# A helical minibinder against a Bradyrhizobium DUF6894 protein

How can a binder reach a nonpolar patch ringed by charges? That is the problem posed by this site on a DUF6894 family protein from an unclassified Bradyrhizobium. Burying its hydrocarbon means also accommodating nearby carboxylates and loop backbone, which are otherwise solvated by water. All structures and binding outcomes here come from computation, not from experiment.

Target sequence: MPTYFFDQHIGSEIDVDTDGTDLLDLGTARRASLELLGEAIILERARFPFGELSIVVRDEKGPVLRVSANVVTEELAPSQPTAKKPASRAS

Starting binder, 92 residues: MSEKIKELIKEILGEKTAEKIEKKAKNPNELIELAVRELRKKIRILREQLSEEELEEYFKELEKGMKGKLSEKEYEEFFEKLLKLVKKIKKQ

Modelled complex:
């Protein structure tokens, strides 16, 4: 079974996976990388907004997969206080 | 600090990962928290390949290894934290 390494990138911070995990194939590694990405979003939620979050999967030959998320938070006003008909613009 | 705990972390997480978190940790409690974090990631990865039954066996083997190396008090302090977190992740 190939050994895969799951490096976690949070903005400029990188947590390198030094031990790796033996997995059946790249498909399994892809699913694992998505699980790790989702967990990272949950665990790092107090740091929002922040930069890109990604998991880089490496095997013996080097990087083979990257999964990433850019979580964007936008406060939405239910309506603007001036949502009445605006004065006409000069044309 | 406790050589038993450091040896256990090395056995559970591997030598390289153990060295990585030992360098990061500023005190024994932080070392345990970093170890728990690393184990969470390992379990998340393994669950994509292992069945729930296989994961249960993996967990039982970890517990068995710990019981042979820790006093009852050390086991409760270290493993209880780990166990709760890992079981919580398994249910997700």
């Amino acid at each position: 079974m190939p050994t895969y390494f799951f490096d976690q990138h949070i903005g400029s911070e990188i947590d390198v996976d030094t031990d790796g995990t033996d997995l059946l194939d790249l498909g399994t590694a892809r699913r694992a990388s998505l699980e790790l990405l989702g967990e990272a979003i949950i665990l790092e939620r107090a740091r929002f907004p922040f930069g890109e979050l990604s998991i880089v999967v490496r095997d013996e030959k080097g990087p083979v997969l990257r999964v990433s998320a850019n979580v964007v938070t936008e406060e939405l006003a239910p309506s603007q206080p001036t949502a009445k008909k605006p004065a006409s613009r000069a044309s | 600090m406790s050589e038993k705990i450091k040896e256990l972390i090395k056995e559970i997480l591997g030598e390289k990962t153990a060295e990585k978190i030992e360098k990061k940790a500023k005190n024994p409690n932080e070392l345990i928290e970093l170890a728990v974090r690393e184990l969470r990631k390992k379990i998340r990865i393994l669950r994509e390949q292992l069945s729930e039954e296989e994961l249960e066996e993996y967990f039982k083997e970890l517990e068995k290894g710990m019981k042979g190396k820790l006093s009852e008090k050390e086991y409760e302090e270290f493993f209880e934290k780990l166990l709760k977190l890992v079981k919580k992740i398994k249910k997700q």

The target's patch comprises F6, T21, L23, A32 and L36. Its border includes D15 on a strand, D19 in a loop, and R31, E35 and E39 on a helix. The binder lays helix 3 over the patch and helix 2 against the loop.

Each variant is compared with the parent, the best design so far, and its swaps carry forward only if it becomes the new parent. Swaps always refer to the binder, and target residues are marked as such.

## 1. E11K + R37N

Neither E11 in helix 1 nor R37 in helix 3 holds a steady contact with the target. The variant is predicted to bind more tightly and becomes the parent.

The new side chains make no steady contact either, but binder R40 now packs against target L43. Removing the neighboring arginine may help R40 settle, although the two swaps cannot be separated.

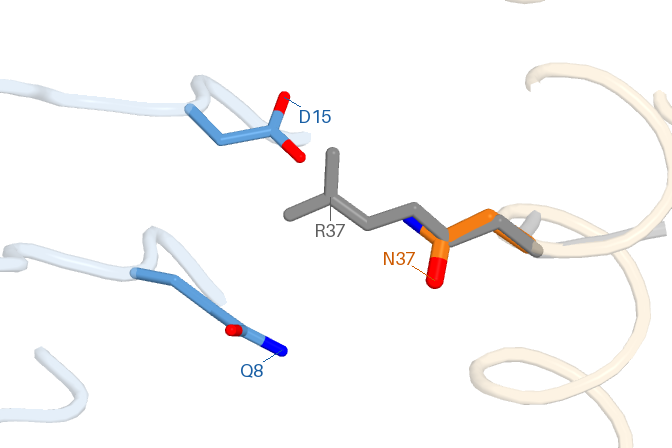
R37N near target Q8 and D15, with the old side chain gray, the new one orange and target residues blue. These views use one predicted model apiece and draw its polar contacts as dashes; the description keeps to bonds found in a majority of the models.

## 2. E15L + T17N + E48Q

In helix 2, E15 grazes target D19, and T17 hydrogen-bonds to target T18 and D19. In helix 3, E48 forms a salt bridge with target R31 but lies near the like-charged target E35. Predicted affinity falls.

L15 has no steady partner, and N17 bonds to target T18 while merely resting on D19. Q48 trades the salt bridge for a hydrogen bond to target E35. The lost polar pairings may outweigh the relief of repulsion.

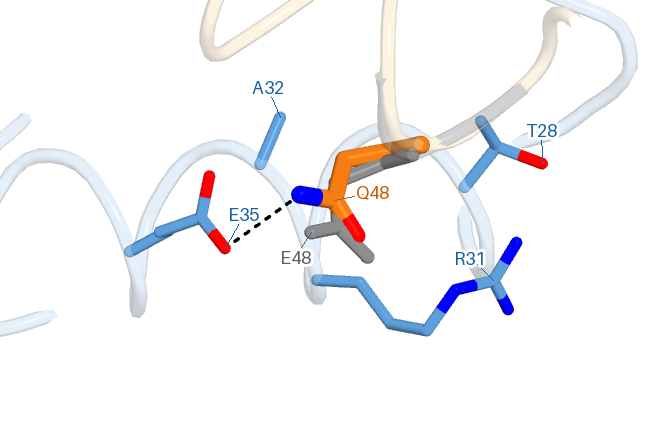
E48Q beside target T28, R31, A32 and E35.

## 3. G14E + L46M

G14, in a binder loop, brushes target D19, while L46 in helix 3 packs against target T21. This variant is predicted to bind much more weakly.

E14 puts a carboxylate against target D19, and M46 scarcely reaches T21. Target D19 loses its hydrogen bonds to binder T17 and pairs with binder K42. Charge repulsion plausibly disturbs the loop contact.

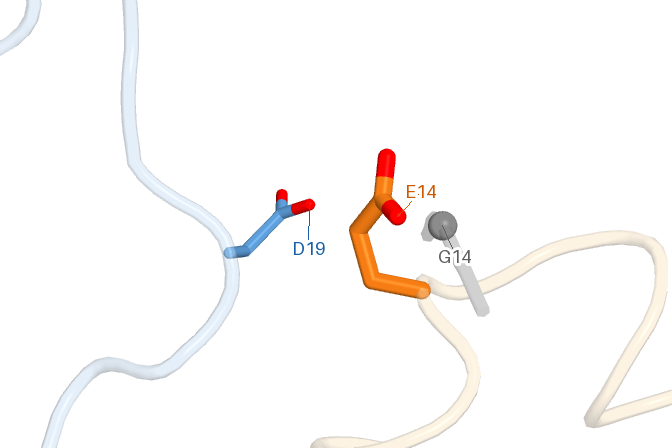
G14E next to target D19.

## 4. K20N + K42L + I45S

K20 in helix 2 pairs with target D15 and bonds to the backbone of target V16. In helix 3, K42 hydrogen-bonds to target G20 and T21, and I45 touches the entire nonpolar patch. Predicted affinity drops sharply, and no reliable binding arrangement emerges.

New contacts therefore cannot be assigned. Serine is probably too small and polar for the patch, but the two lost lysines could matter as much.

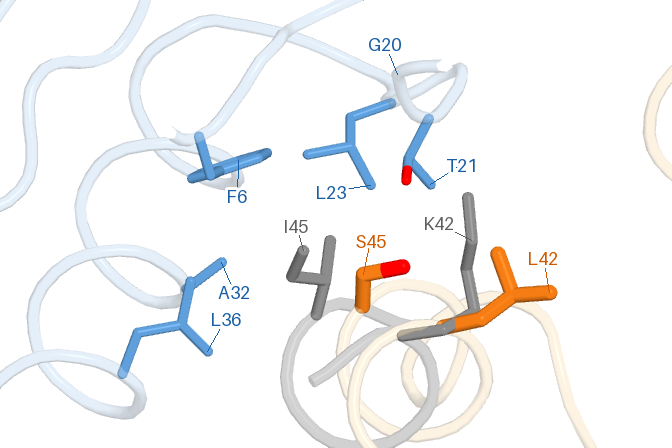
I45S and K42L with target F6, G20, T21, L23, A32 and L36, the variant overlaid on the parent's pose.

## 5. L46E + Q92A

L46 rests on target T21, whereas the terminal Q92 has no steady partner. The result is a large fall in predicted affinity.

E46 still touches target T21, A92 stays free, and binder T17 loses its backbone hydrogen bonds to the target loop. A carboxylate is costly to remove from water and may be a poor substitute for leucine beside an acidic loop.

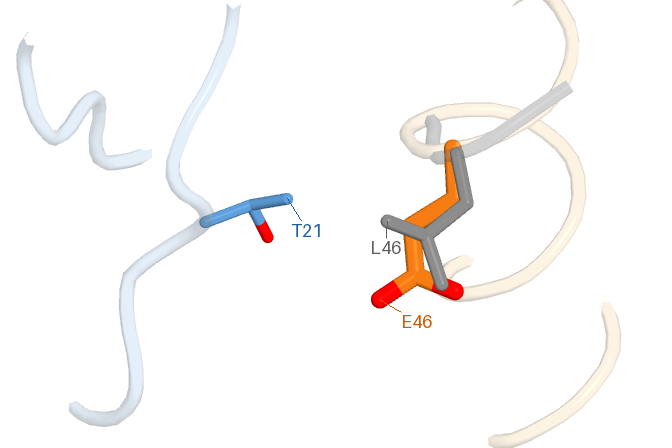
L46E against target T21.

## 6. K16R + K41M + R44I

K16 in helix 2 leans on target T18. In helix 3, K41 pairs with target D15 and packs on target L36, while R44 bridges target E35 and E39. The variant is predicted to bind more weakly.

R16 and M41 preserve the packing, and I44 touches target E35, L36 and E39. The salt bridges from positions 41 and 44 are gone, though binder R47 gains one to target E35. Hydrocarbon alone seems insufficient along this acidic border.

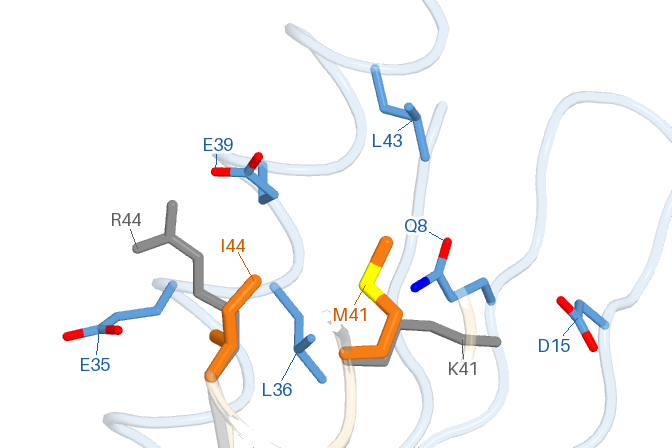
R44I and K41M among target Q8, D15, E35, L36, E39 and L43.

## 7. I5L + E48V + G65A

I5 in helix 1 and G65 in helix 4 have no steady target contact. E48 packs on target R31, A32 and E35, attracted by the arginine and repelled by the glutamate. Predicted affinity rises, and this variant becomes the parent.

V48 packs on target R31 and A32, and binder Q49 gains contact with target T28. Valine may preserve useful packing without the repulsion, making the salt bridge dispensable. L5 and A65 touch no target residue but could contribute through the fold, since alanine favors helices more than glycine does.

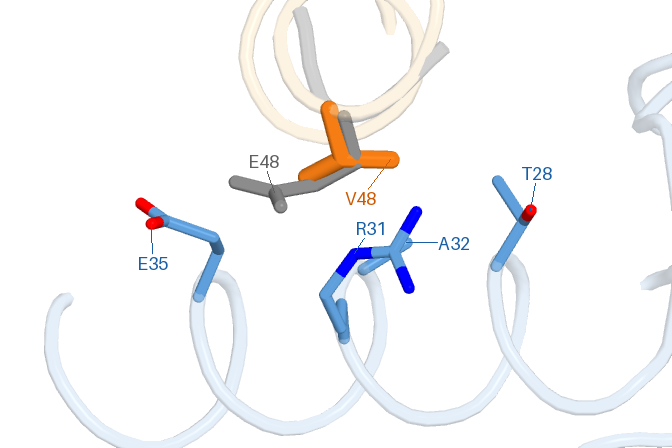
E48V beside target T28, R31, A32 and E35.

## 8. F59Y + K91S

F59 in helix 4 and K91 in helix 5 both lie outside the interface. Much weaker binding is predicted.

The replacements also lie outside it, but binder Q49 loses its packing on target L24 and its hydrogen bond to the backbone of target D22. The contacts do not reveal how these swaps cause the shift.

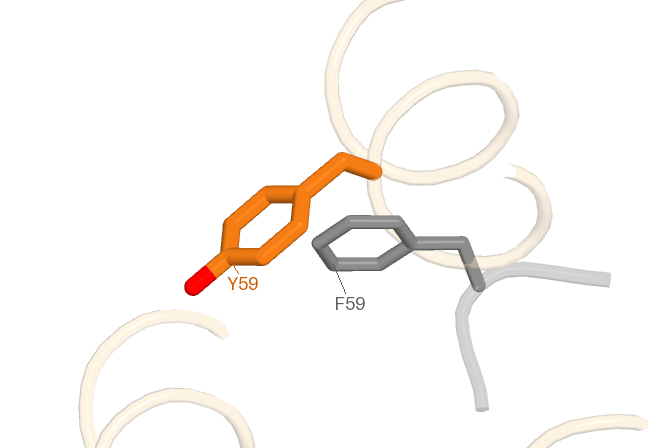
F59Y, with the parent overlaid on the new pose and no target residue close enough to draw.

## 9. E63R + K87E + K91S

E63 in helix 4, and K87 and K91 in helix 5, make no steady target contact. Predicted affinity falls steeply.

Nor do their replacements, yet binder T17 loses a backbone bond to target T18, and binder Q49 its packing on target L24. Charge reversals might unsettle the binder's helices. K91S, shared with variant 8, is also suspect but is never tested alone.

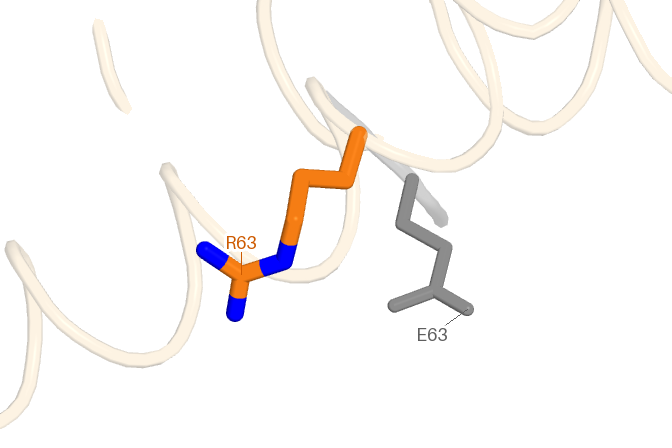
E63R, with the parent overlaid on the new pose and no target residue within drawing range.

## 10. K20V + V48Y

K20 engages target D15 and the backbone of target V16, and V48 sits against target R31 and A32. The variant is predicted to bind far more weakly.

V20 has no steady partner, and binder T17 releases target D19. Y48 hydrogen-bonds to target E35 and still touches R31, but leaves A32. Both the missing lysine and the bulky ring are plausible causes.

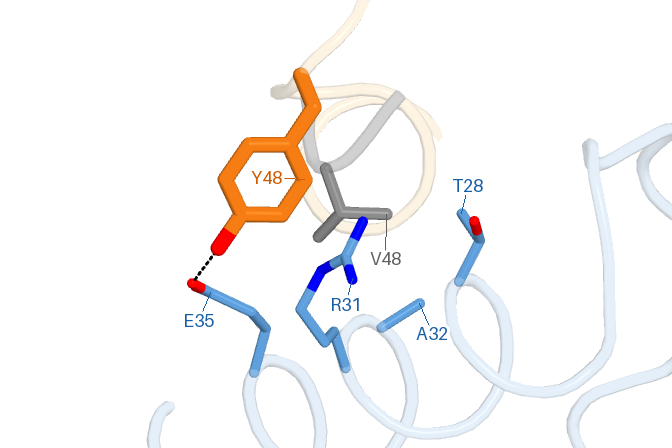
V48Y with target T28, R31, A32 and E35.

## 11. K20Y + R47K

K20 has the same partners, target D15 and V16, while R47 in helix 3 only skims target E35. Predicted affinity declines by a wide margin.

K47 gains a salt bridge to target E35, but Y20 finds no steady contact, and binder T17 again releases target D19. The resemblance to variant 10 suggests that lysine's reach and charge at position 20 help hold helix 2 against the loop.

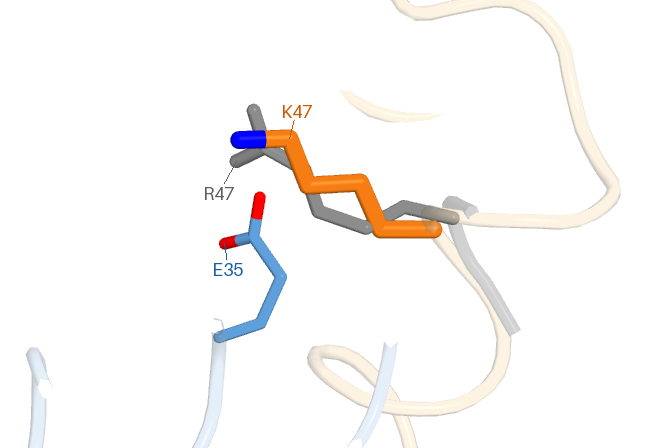
R47K beside target E35.

## 12. E38D + R44K + I45E

In helix 3, E38 sits near the like-charged target D15, R44 pairs with target E35 and E39, and I45 covers the patch. The prediction is for far weaker binding, with no trustworthy pose.

Burying glutamate among nonpolar side chains is the likeliest problem. The other swaps preserve charge, but their shorter reach may also count.

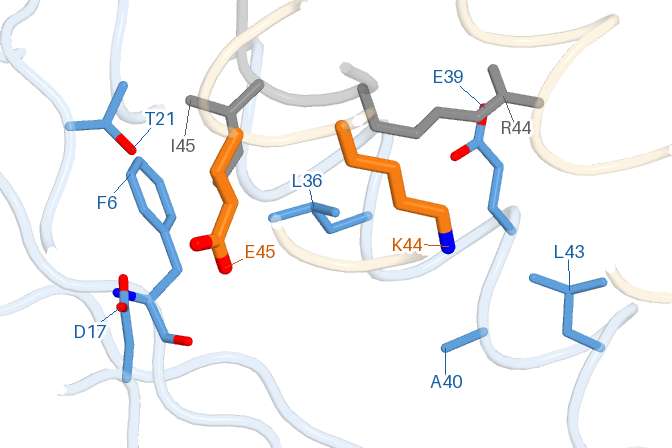
I45E and R44K with target F6, D17, T21, L36, E39, A40 and L43.

## 13. T17Y + I45V + Q49K

T17 bonds to target T18 and D19, and I45 fills the patch. Q49 in helix 3 hydrogen-bonds to the backbone of target D22 and L24 and packs on target L23, L24 and T28. Predicted affinity plunges, and the binder's placement becomes uncertain.

Tyrosine may crowd the loop, valine offers less surface, and lysine cannot both donate and accept hydrogen bonds as glutamine's amide does. Their separate effects are unknown.

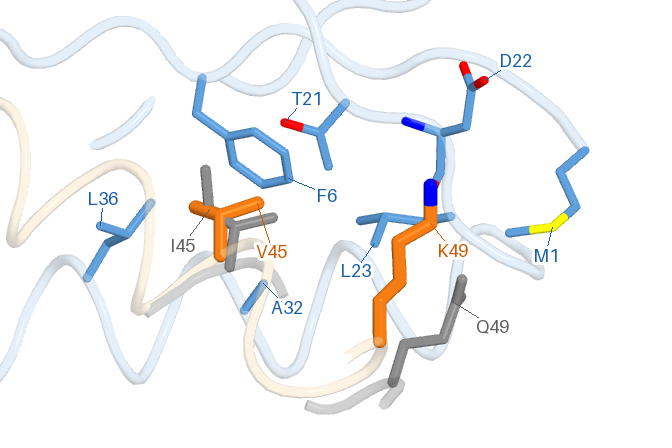
I45V and Q49K with target M1, F6, T21, D22, L23, A32 and L36.

## 14. E15D + T17V + K41E

E15 lightly touches target D19, T17 bonds to the target loop, and K41 pairs with target D15. The variant is predicted to bind much more weakly and lacks a dependable pose.

Valine mimics threonine's shape without its hydroxyl, and E41 would turn attraction to target D15 into repulsion. Either could undermine recognition.

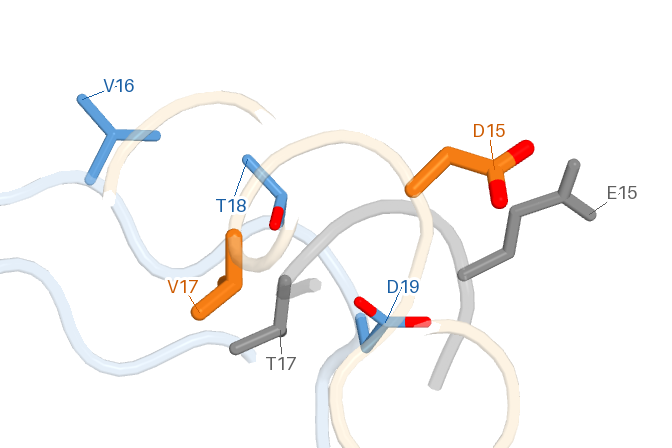
T17V and E15D near target V16, T18 and D19, the variant overlaid on the parent's pose.

## 15. P28N + M66L + F79H

P28 in helix 3, M66 in helix 4 and F79 in helix 5 have no steady target partners. Tighter binding is predicted, making this variant the parent.

None of the replacements engages the target, so the contacts leave the gain unexplained. A subtle adjustment of the binder's fold is possible.

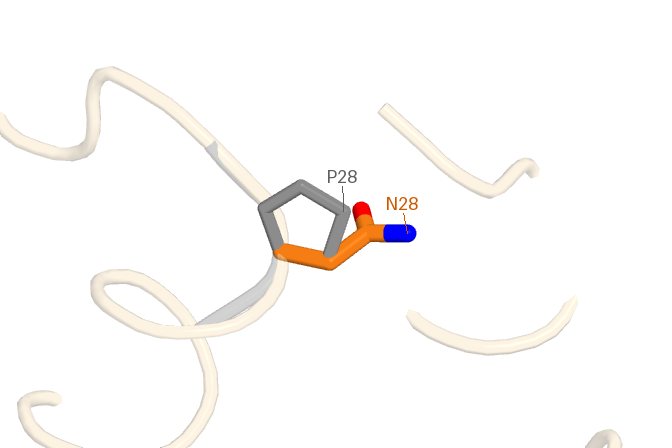
P28N, with no target residue near enough to draw.

## 16. T17L + I45V + Q49G

T17 bonds to target T18 and D19, I45 spans the patch, and Q49 bonds to the backbone of target D22 and L24. Predicted affinity falls a long way.

V45 retains all of isoleucine's partners, but L17 and G49 keep only glancing contacts. The lost hydrogen bonds at both ends of the interface are the more evident explanation, though valine may pack less snugly.

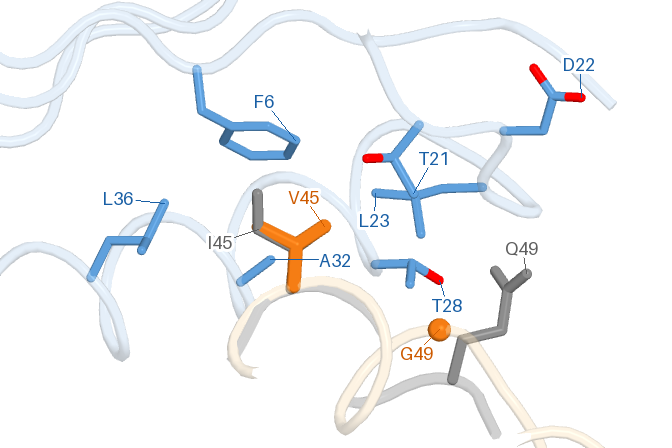
I45V and Q49G with target F6, T21, D22, L23, T28, A32 and L36.

## 17. R44K + I45L

R44 reaches both target E35 and E39, and I45 contacts target F6, T21, L23, A32 and L36. The variant is predicted to bind far more weakly.

K44 keeps a salt bridge only to target E35, L45 misses target L23, and binder T17 loses its bonds to target D19. Shape appears to matter even when charge and hydrophobicity are conserved: arginine spreads its donors more widely than lysine, and isoleucine branches closer to the backbone than leucine.

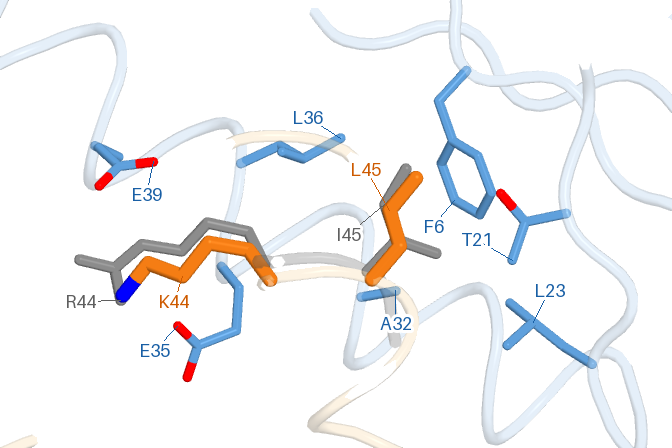
I45L and R44K with target F6, T21, L23, A32, E35, L36 and E39.

## 18. L13N + R40V + R47K

L13 in helix 1 brushes target D19. In helix 3, R40 pairs with target E39 and packs on target L43, and R47 pairs with target E35. A large loss of affinity is predicted.

N13 and K47 keep their predecessors' partners, but V40 only packs on target E39. Binder T17 and L46 also lose their holds on target D19 and T21, respectively. Arginine at position 40 probably serves twice, through its charged tip and its long stem.

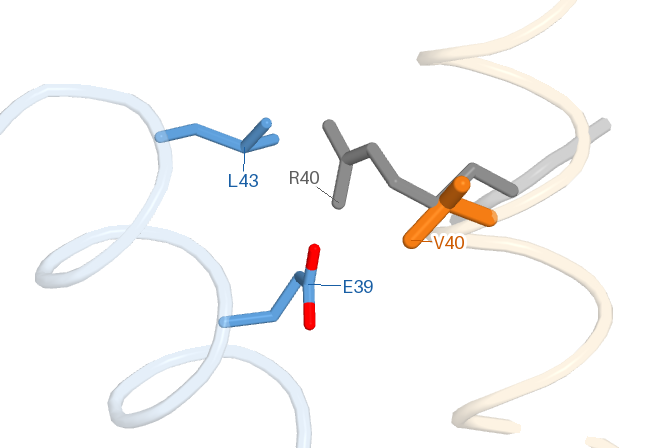
R40V beside target E39 and L43.

## 19. V48G + H79F

V48 packs on target R31 and A32, with a backbone hydrogen bond to the former. H79, which reverts here to phenylalanine, has no steady target contact. Predicted affinity falls sharply.

G48 hardly reaches target R31, F79 stays out of contact, and binder Q49 loses its bonds to the backbone of target D22 and L24. Glycine likely removes packing and loosens the helix, though the reversion may contribute.

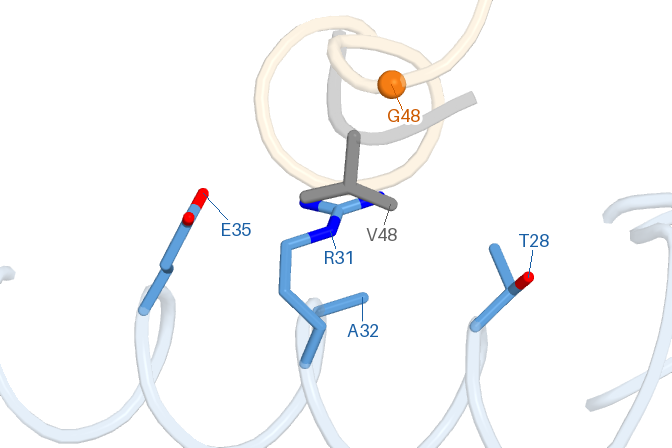
V48G with target T28, R31, A32 and E35.

## What this target wants from a binder

The best design is variant 15, which carries I5L + E11K + P28N + R37N + E48V + G65A + M66L + F79H. It is predicted to bind far more tightly than the starting binder, with a confidently modelled interface.

Final sequence: MSEKLKELIKKILGEKTAEKIEKKAKNNNELIELAVNELRKKIRILRVQLSEEELEEYFKELEKALKGKLSEKEYEEFHEKLLKLVKKIKKQ

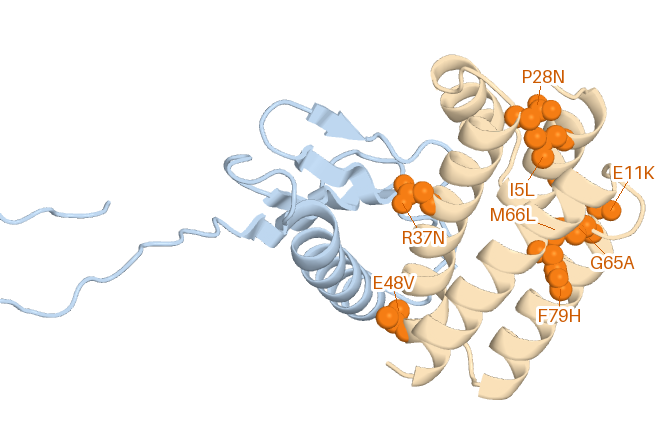
The final complex, with the target pale blue, the binder pale orange and side chains that differ from the start as orange spheres.

Because the swaps come in groups, each positional preference is an inference. The predictions favor a nonpolar center on binder helix 3: isoleucine at 45 on the patch, leucine at 46 against target T21, and a compact valine at 48 against target R31 and A32.

Around it, they favor long cationic side chains: binder K20 and K41 for target D15, and binder R40 and R44 for target E39, with R44 also reaching target E35. The target loop is best matched by hydrogen-bonding groups, namely binder T17 for target T18 and D19, binder K42 for target G20 and T21, and binder Q49 for the backbone of target D22 and L24.

The predictions argue against adding carboxylates near the acidic border, putting polar groups on the patch, and placing glycine or a bulky ring at position 48. An extra salt bridge is no assurance of progress: binder K42 repeatedly pairs with target D19 as binder T17 lets go, each time with much weaker predicted binding. Conservative and remote swaps also deserve care, and the predictions favor designs that keep binder T17 and Q49 seated at the two ends of the interface.